A glycine, with no side chain to cover its backbone, lies on a strand of the target, a BON domain-containing protein from an Armatimonadota bacterium. That strand, the loop leading into it and a neighbouring helix face a nanobody. Structures and binding effects here are all computed estimates that experiments would have to confirm.

Target sequence: MRVGCDIRSHDEQDPLSPSGDALVRQRVYDAIDAEEMLRDASIEASVTDGVALLRGEVATETQRSRIEAVVSQVEGVTGIQNEIRIRQ

Starting nanobody: QVQLVESGGGLVQPGGSLRLSCVASGFTVSDYVMNWFRQAPGKEREFVAGVLRGSDSTYYADSVKGRFTVSRDDAKNTVYLQMNSLKPEDTGVYYCKRLGTYDAPELWGQGTQVTVSS

Backbone model:
């Protein structure tokens, strides 16, 4: 019995898989969520090759700087592109 | 005491080039995430380019990709920004930044003016 196309063995070997970045992204969200002063912040994070892109709005410069400091300590984050804006 | 000092700004025609330098004192640049930001009159500072902590890899804002190159010279403890194909919208004060951590506050240079005008 011959099976025609079986290429499932290559899924885990795709060198372009973002699985490492997805883990780092989750760590970024977990770190932000753990910060009490950031609970009301609406922040989007994406991670590409260890660079965290941060977007959204916060009320104060202190909050923007705190997010940056928190994210800079996350395992797997080696660069930060901080595009967070201050409301008003 | 820690310090960042930018230099290399100036007046240049559209299409021209400039190379900015950011000399760091009191800490080792390769231990930190280092970024360039810029601020046009009446606007917020915006991210331009960065170099990764612990490697020579770099990343850029979409508006400068393909035109600007950031680099780090560890022997001189200096970060550079090579700016090519300059446009009037690149006009502003360019700041070097060491990103903050829990134990080390963020650090900004004083900035260097770049003016792209005919």

Numbering runs sequentially along each chain, without an antibody scheme. At the start, the nanobody's V33 covers that glycine, target G79. Its CDR2 follows the target's loop and strand from V77 to Q81, CDR3 lies along the helix, and its E44 and K97 form salt bridges with target R64 and E68. Mutations are all in the nanobody, each compared with the baseline, the best design so far.

Trial 1 changes V to S at position 33, in CDR1, and ranks far worse. Valine rests on target G79, whereas the serine variant has no reliable pose. A small polar side chain probably covers this bare patch poorly.

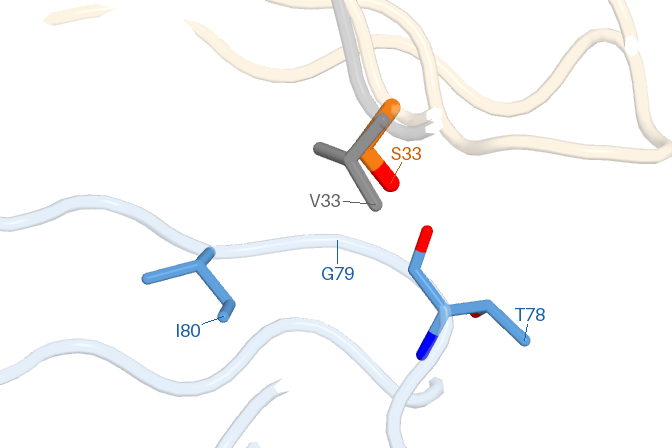
V to S at position 33, overlaid on the earlier pose near target T78, G79 and I80, with the old side chain gray, the new orange and the target blue. Here and below, any dashes link polar atoms that lie close in one sampled model; the text counts only contacts that most of the models share.

Trial 2 combines G to N at position 54, in CDR2, with D to Y at position 103, in CDR3. It ranks much worse. Neither original residue touches the target consistently, so contacts do not explain why the pose becomes uncertain.

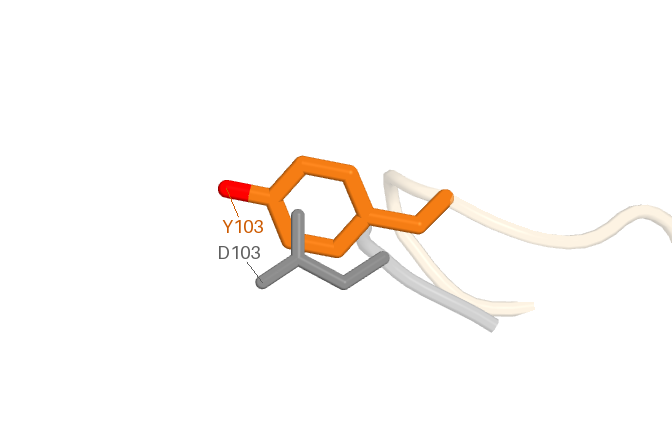
D to Y at position 103, with no target residue close enough to draw.

With Y to S at position 102, in CDR3, trial 3 ranks about the same. Tyrosine hydrogen-bonds to target E35 and lies against R66, V70 and Q73, while serine only grazes Q73. These contacts seem to contribute little, and the baseline stays.

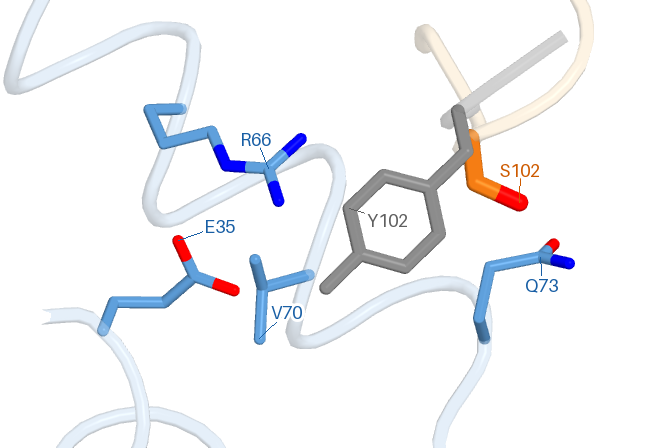
Y to S at position 102, with target E35, R66, V70 and Q73.

Trial 4, Y to P at position 59 in CDR2, ranks far worse. Tyrosine spreads over target V51, G79, I80 and Q81 and hydrogen-bonds to the I80 backbone. Proline has neither its reach nor its hydroxyl, which may be why no dependable pose emerges.

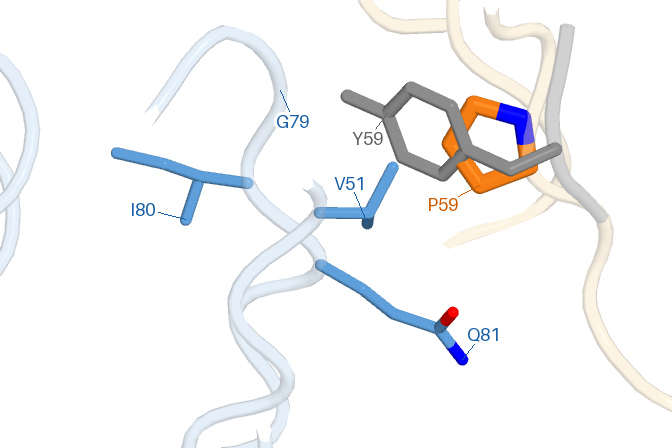
Y to P at position 59, overlaid on the earlier pose near target V51 and G79 to Q81.

Trial 5 mutates R to Y at position 53, in CDR2, and ranks much worse. Arginine hydrogen-bonds to the backbone of target S72 and V77, and its main chain pairs with T78. With tyrosine the placement is uncertain, perhaps because a broad, rigid ring fits badly beside this loop.

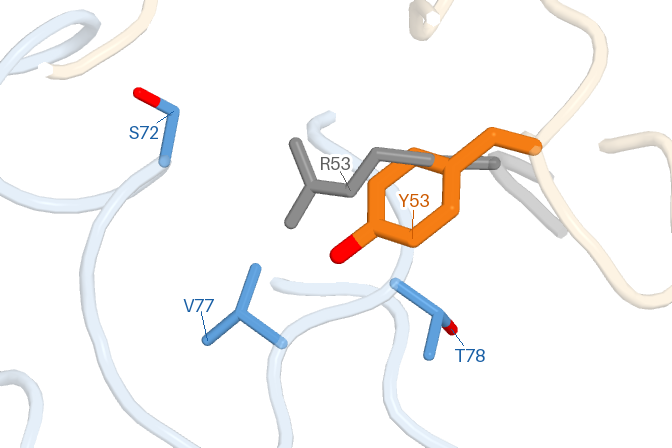
R to Y at position 53, with target S72, V77 and T78.

G to N at position 54 and Y to G at position 102 make up trial 6, which ranks far worse. The model cannot place the nanobody with confidence. Serine is tolerated at 102, casting suspicion on N54, although glycine could also loosen CDR3.

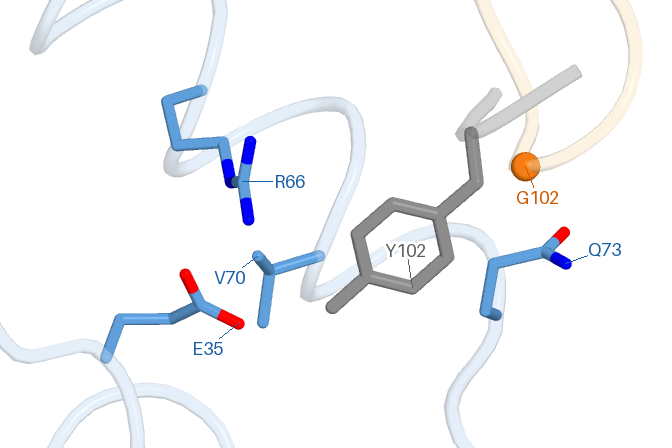
Y to G at position 102, overlaid on the earlier pose near target E35, R66, V70 and Q73.

Trial 7 pairs G to N at position 54 with Y to F at position 102, and ranks far worse. Phenylalanine lacks only the hydroxyl, yet the pose is again unreliable. The recurring N54 is the likelier cause, though it is never tested alone. CDR2 may need a backbone shape that glycine adopts easily.

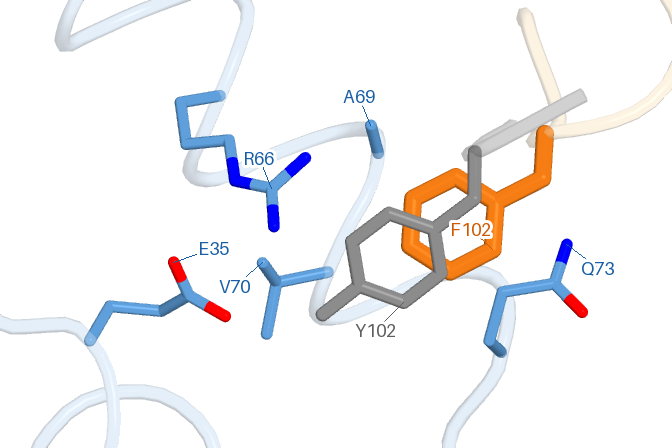
Y to F at position 102, with target E35, R66, A69, V70 and Q73.

Trial 8 changes L to T at position 52, in CDR2, and ranks far better. Both side chains lean on target T78. Elsewhere, the nanobody's N35 gains a hydrogen bond to the target's I80 backbone, and Y102 loses its bond to target E35. The smaller, more polar threonine may let the nanobody settle more snugly against the strand. T52 joins the baseline.

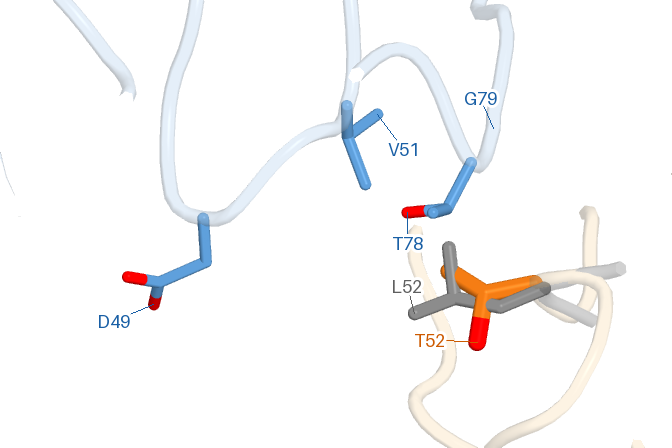
L to T at position 52, with target D49, V51, T78 and G79.

In trial 9, Y to H at position 59 ranks much worse, with no credible pose. Histidine is aromatic but shorter, and probably cannot both cover target V51 and reach the I80 backbone.

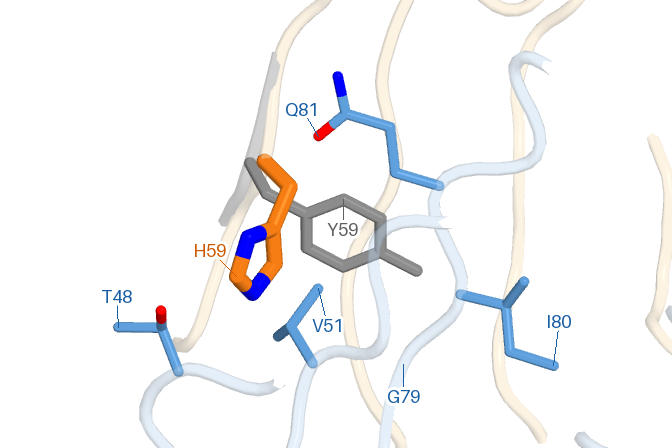
Y to H at position 59, overlaid on the earlier pose near target T48, V51 and G79 to Q81.

Trial 10 joins Y to R at position 59 with L to K at position 99, in CDR3. The pair ranks far worse. Leucine sits against target E68 and I80, and the variant has no settled pose. Both mutations bring charge to partly nonpolar surfaces, and their effects cannot be separated.

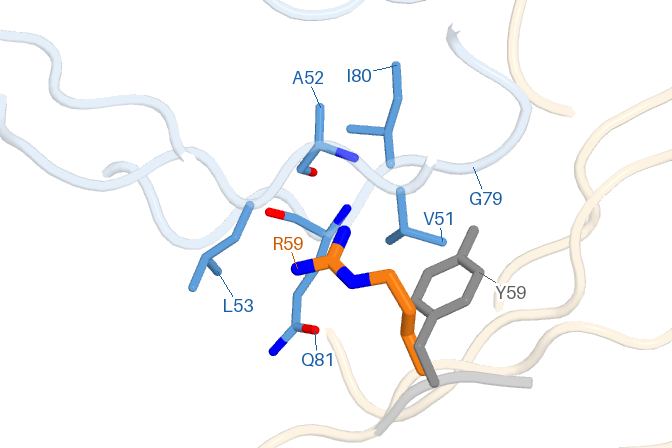
Y to R at position 59, overlaid on the earlier pose near target V51 to L53 and G79 to Q81.

Trial 11, with V to L at position 33 and R to P at position 53, ranks worse. Leucine extends the contact from target G79 to S72 and I80. Proline only brushes T78 and makes none of arginine's hydrogen bonds. Losing the main-chain pairing could explain the result, but so could crowding by leucine.

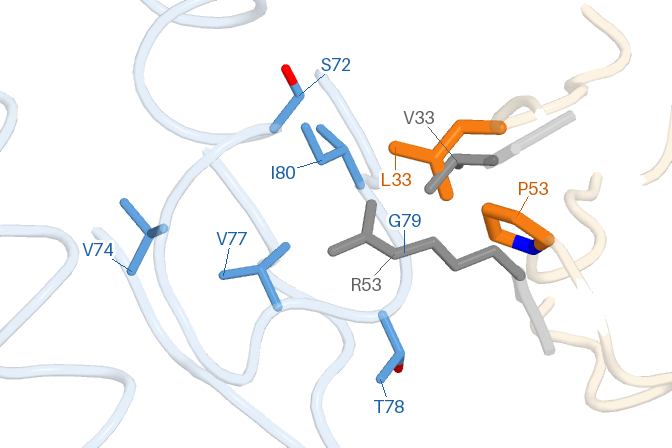
V to L at position 33 and R to P at position 53, with target S72, V74 and V77 to I80.

N to L at position 35, in CDR1, ranks far worse in trial 12. Asparagine hydrogen-bonds to the target's I80 backbone, which leucine hardly reaches, and the nanobody's R53 also loses its bond to target S72. A nonpolar group may be a poor neighbour for this polar backbone.

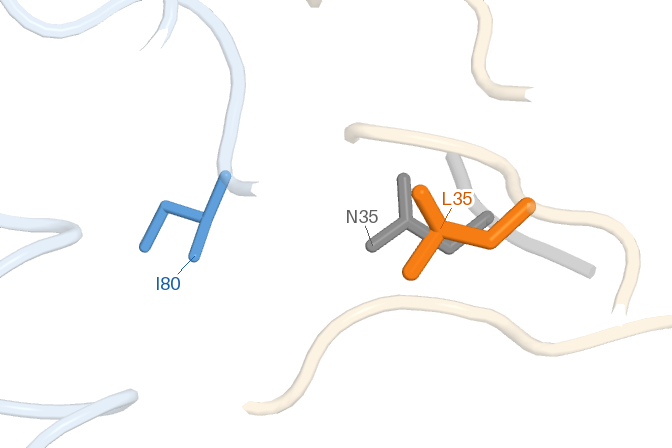
N to L at position 35, with target I80.

Trial 13 makes Y to L at position 59 and Y to W at position 102, and ranks much worse. The pose shifts: L59 leaves the strand for target A69 and Q73, while W102 moves from Q73 to V51, L53 and Q81. The nanobody's N35, F47 and T52 lose their contacts, suggesting that the strand no longer holds it in place.

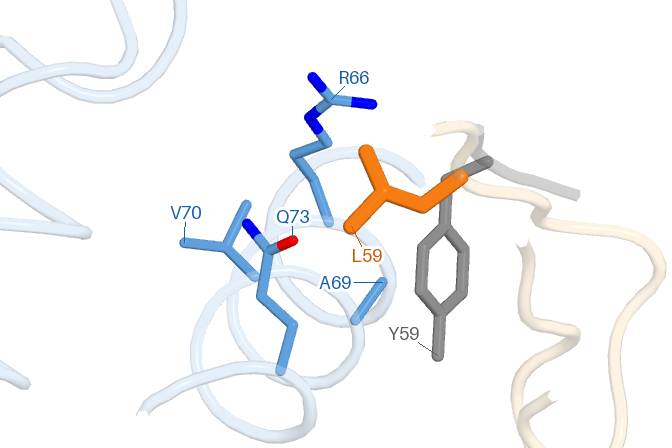
Y to L at position 59, with the old binder laid onto the new pose near target R66, A69, V70 and Q73.

Trial 14 introduces Y to I at position 59 and ranks far worse, leaving the pose in doubt. Isoleucine offers no ring or hydroxyl to the target strand, so hydrophobicity alone appears insufficient.

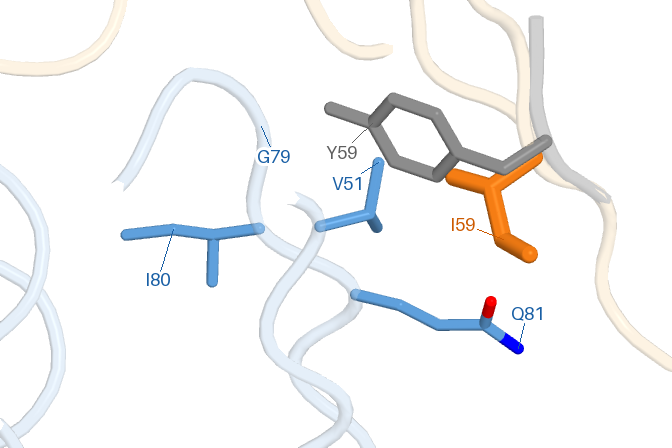
Y to I at position 59, overlaid on the earlier pose near target V51 and G79 to Q81.

For Y to D at position 59, trial 15 ranks much worse and yields no trustworthy pose. A short, charged side chain seems ill suited to covering target V51 and G79 as tyrosine does.

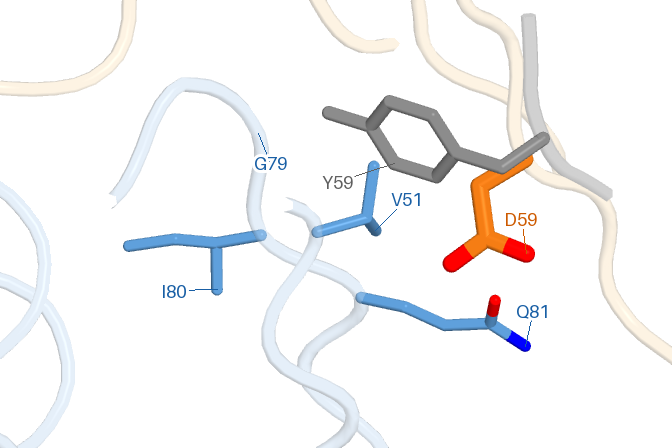
Y to D at position 59, overlaid on the earlier pose near target V51 and G79 to Q81.

Trial 16, R to I at position 53, ranks level with the baseline, which stays. The bonds to target S72 and V77 disappear, as does the one from the nanobody's N35 to I80, but the main-chain pairing with T78 survives. That pairing may matter more than arginine's side chain. The lost N35 bond alone therefore seems unlikely to explain trial 12.

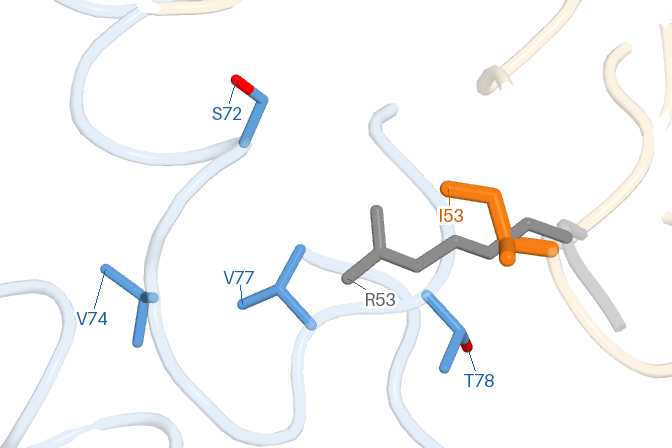
R to I at position 53, with target S72, V74, V77 and T78.

Trial 17 tests Y to W at position 102 alone and ranks about the same, so it is not kept. Either ring rests on target Q73. This points to L59 as the damaging mutation in trial 13.

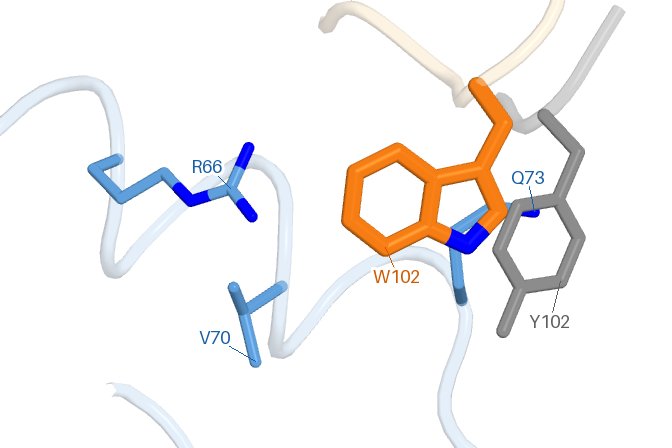
Y to W at position 102, with target R66, V70 and Q73.

Trial 18 combines L to I at position 99 with Y to K at position 102, and ranks better. Isoleucine keeps the contact with target E68 but gives up I80, and lysine only skims Q73. The nanobody's framework E44 newly nestles against target I86. These contacts do not clearly explain the gain, and neither mutation can be credited alone. Both enter the baseline.

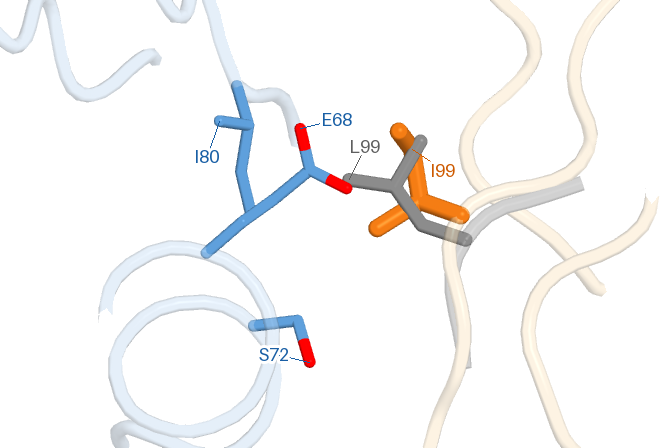
L to I at position 99, with target E68, S72 and I80.

Trial 19 changes V to H at position 33 and ranks far worse. Histidine still covers target G79 and adds packing and a hydrogen bond to the T78 backbone. The nanobody's T52 and G100 gain bonds to target T78 and E68. However, its N35, E44 and R53 lose contacts with target I80, I86 and V77 respectively, and K102 approaches the like-charged target R66. The larger ring probably nudges the interface out of register.

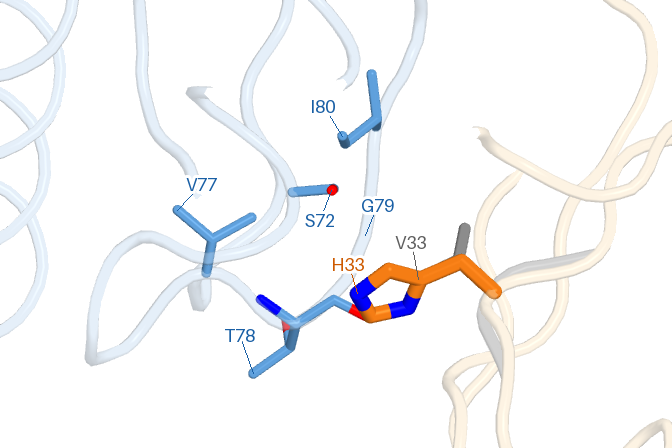
V to H at position 33, with target S72 and V77 to I80.

The best design overall comes from trial 18 and carries T52, I99 and K102. It ranks far better than the start, with a confidently predicted interface.

Final nanobody: QVQLVESGGGLVQPGGSLRLSCVASGFTVSDYVMNWFRQAPGKEREFVAGVTRGSDSTYYADSVKGRFTVSRDDAKNTVYLQMNSLKPEDTGVYYCKRIGTKDAPELWGQGTQVTVSS

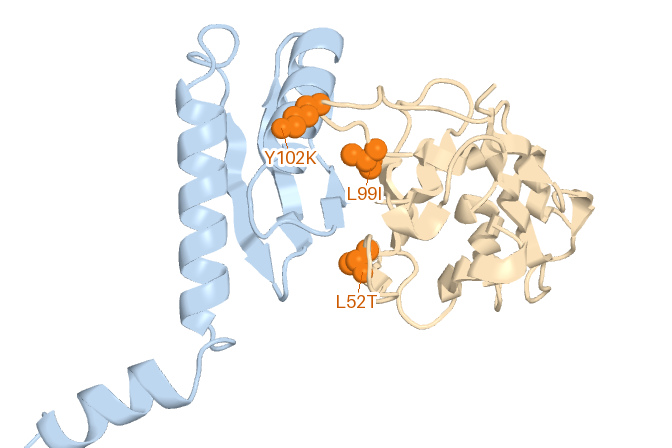
The final complex, with the target pale blue, the binder pale orange and the side chains that differ from the start as orange spheres.

For this target, the predictions favor a close fit along the backbone from T78 to Q81. On the nanobody, that means tyrosine at 59 for its ring and hydroxyl, compact nonpolar valine at 33, small threonine at 52 and polar asparagine at 35. Position 53 accepts arginine or isoleucine, both of which keep the main-chain pairing with target T78. The modelled salt bridges from E44, D62 and K97 to target R64, R55 and E68 surround this core, though none is tested by mutation. Position 102 tolerates varied side chains, and isoleucine at 99 is favored together with K102. The predictions argue against every tested replacement of Y59, serine or histidine at 33, leucine at 35, tyrosine at 53 and, less certainly, proline at 53 or asparagine in place of G54.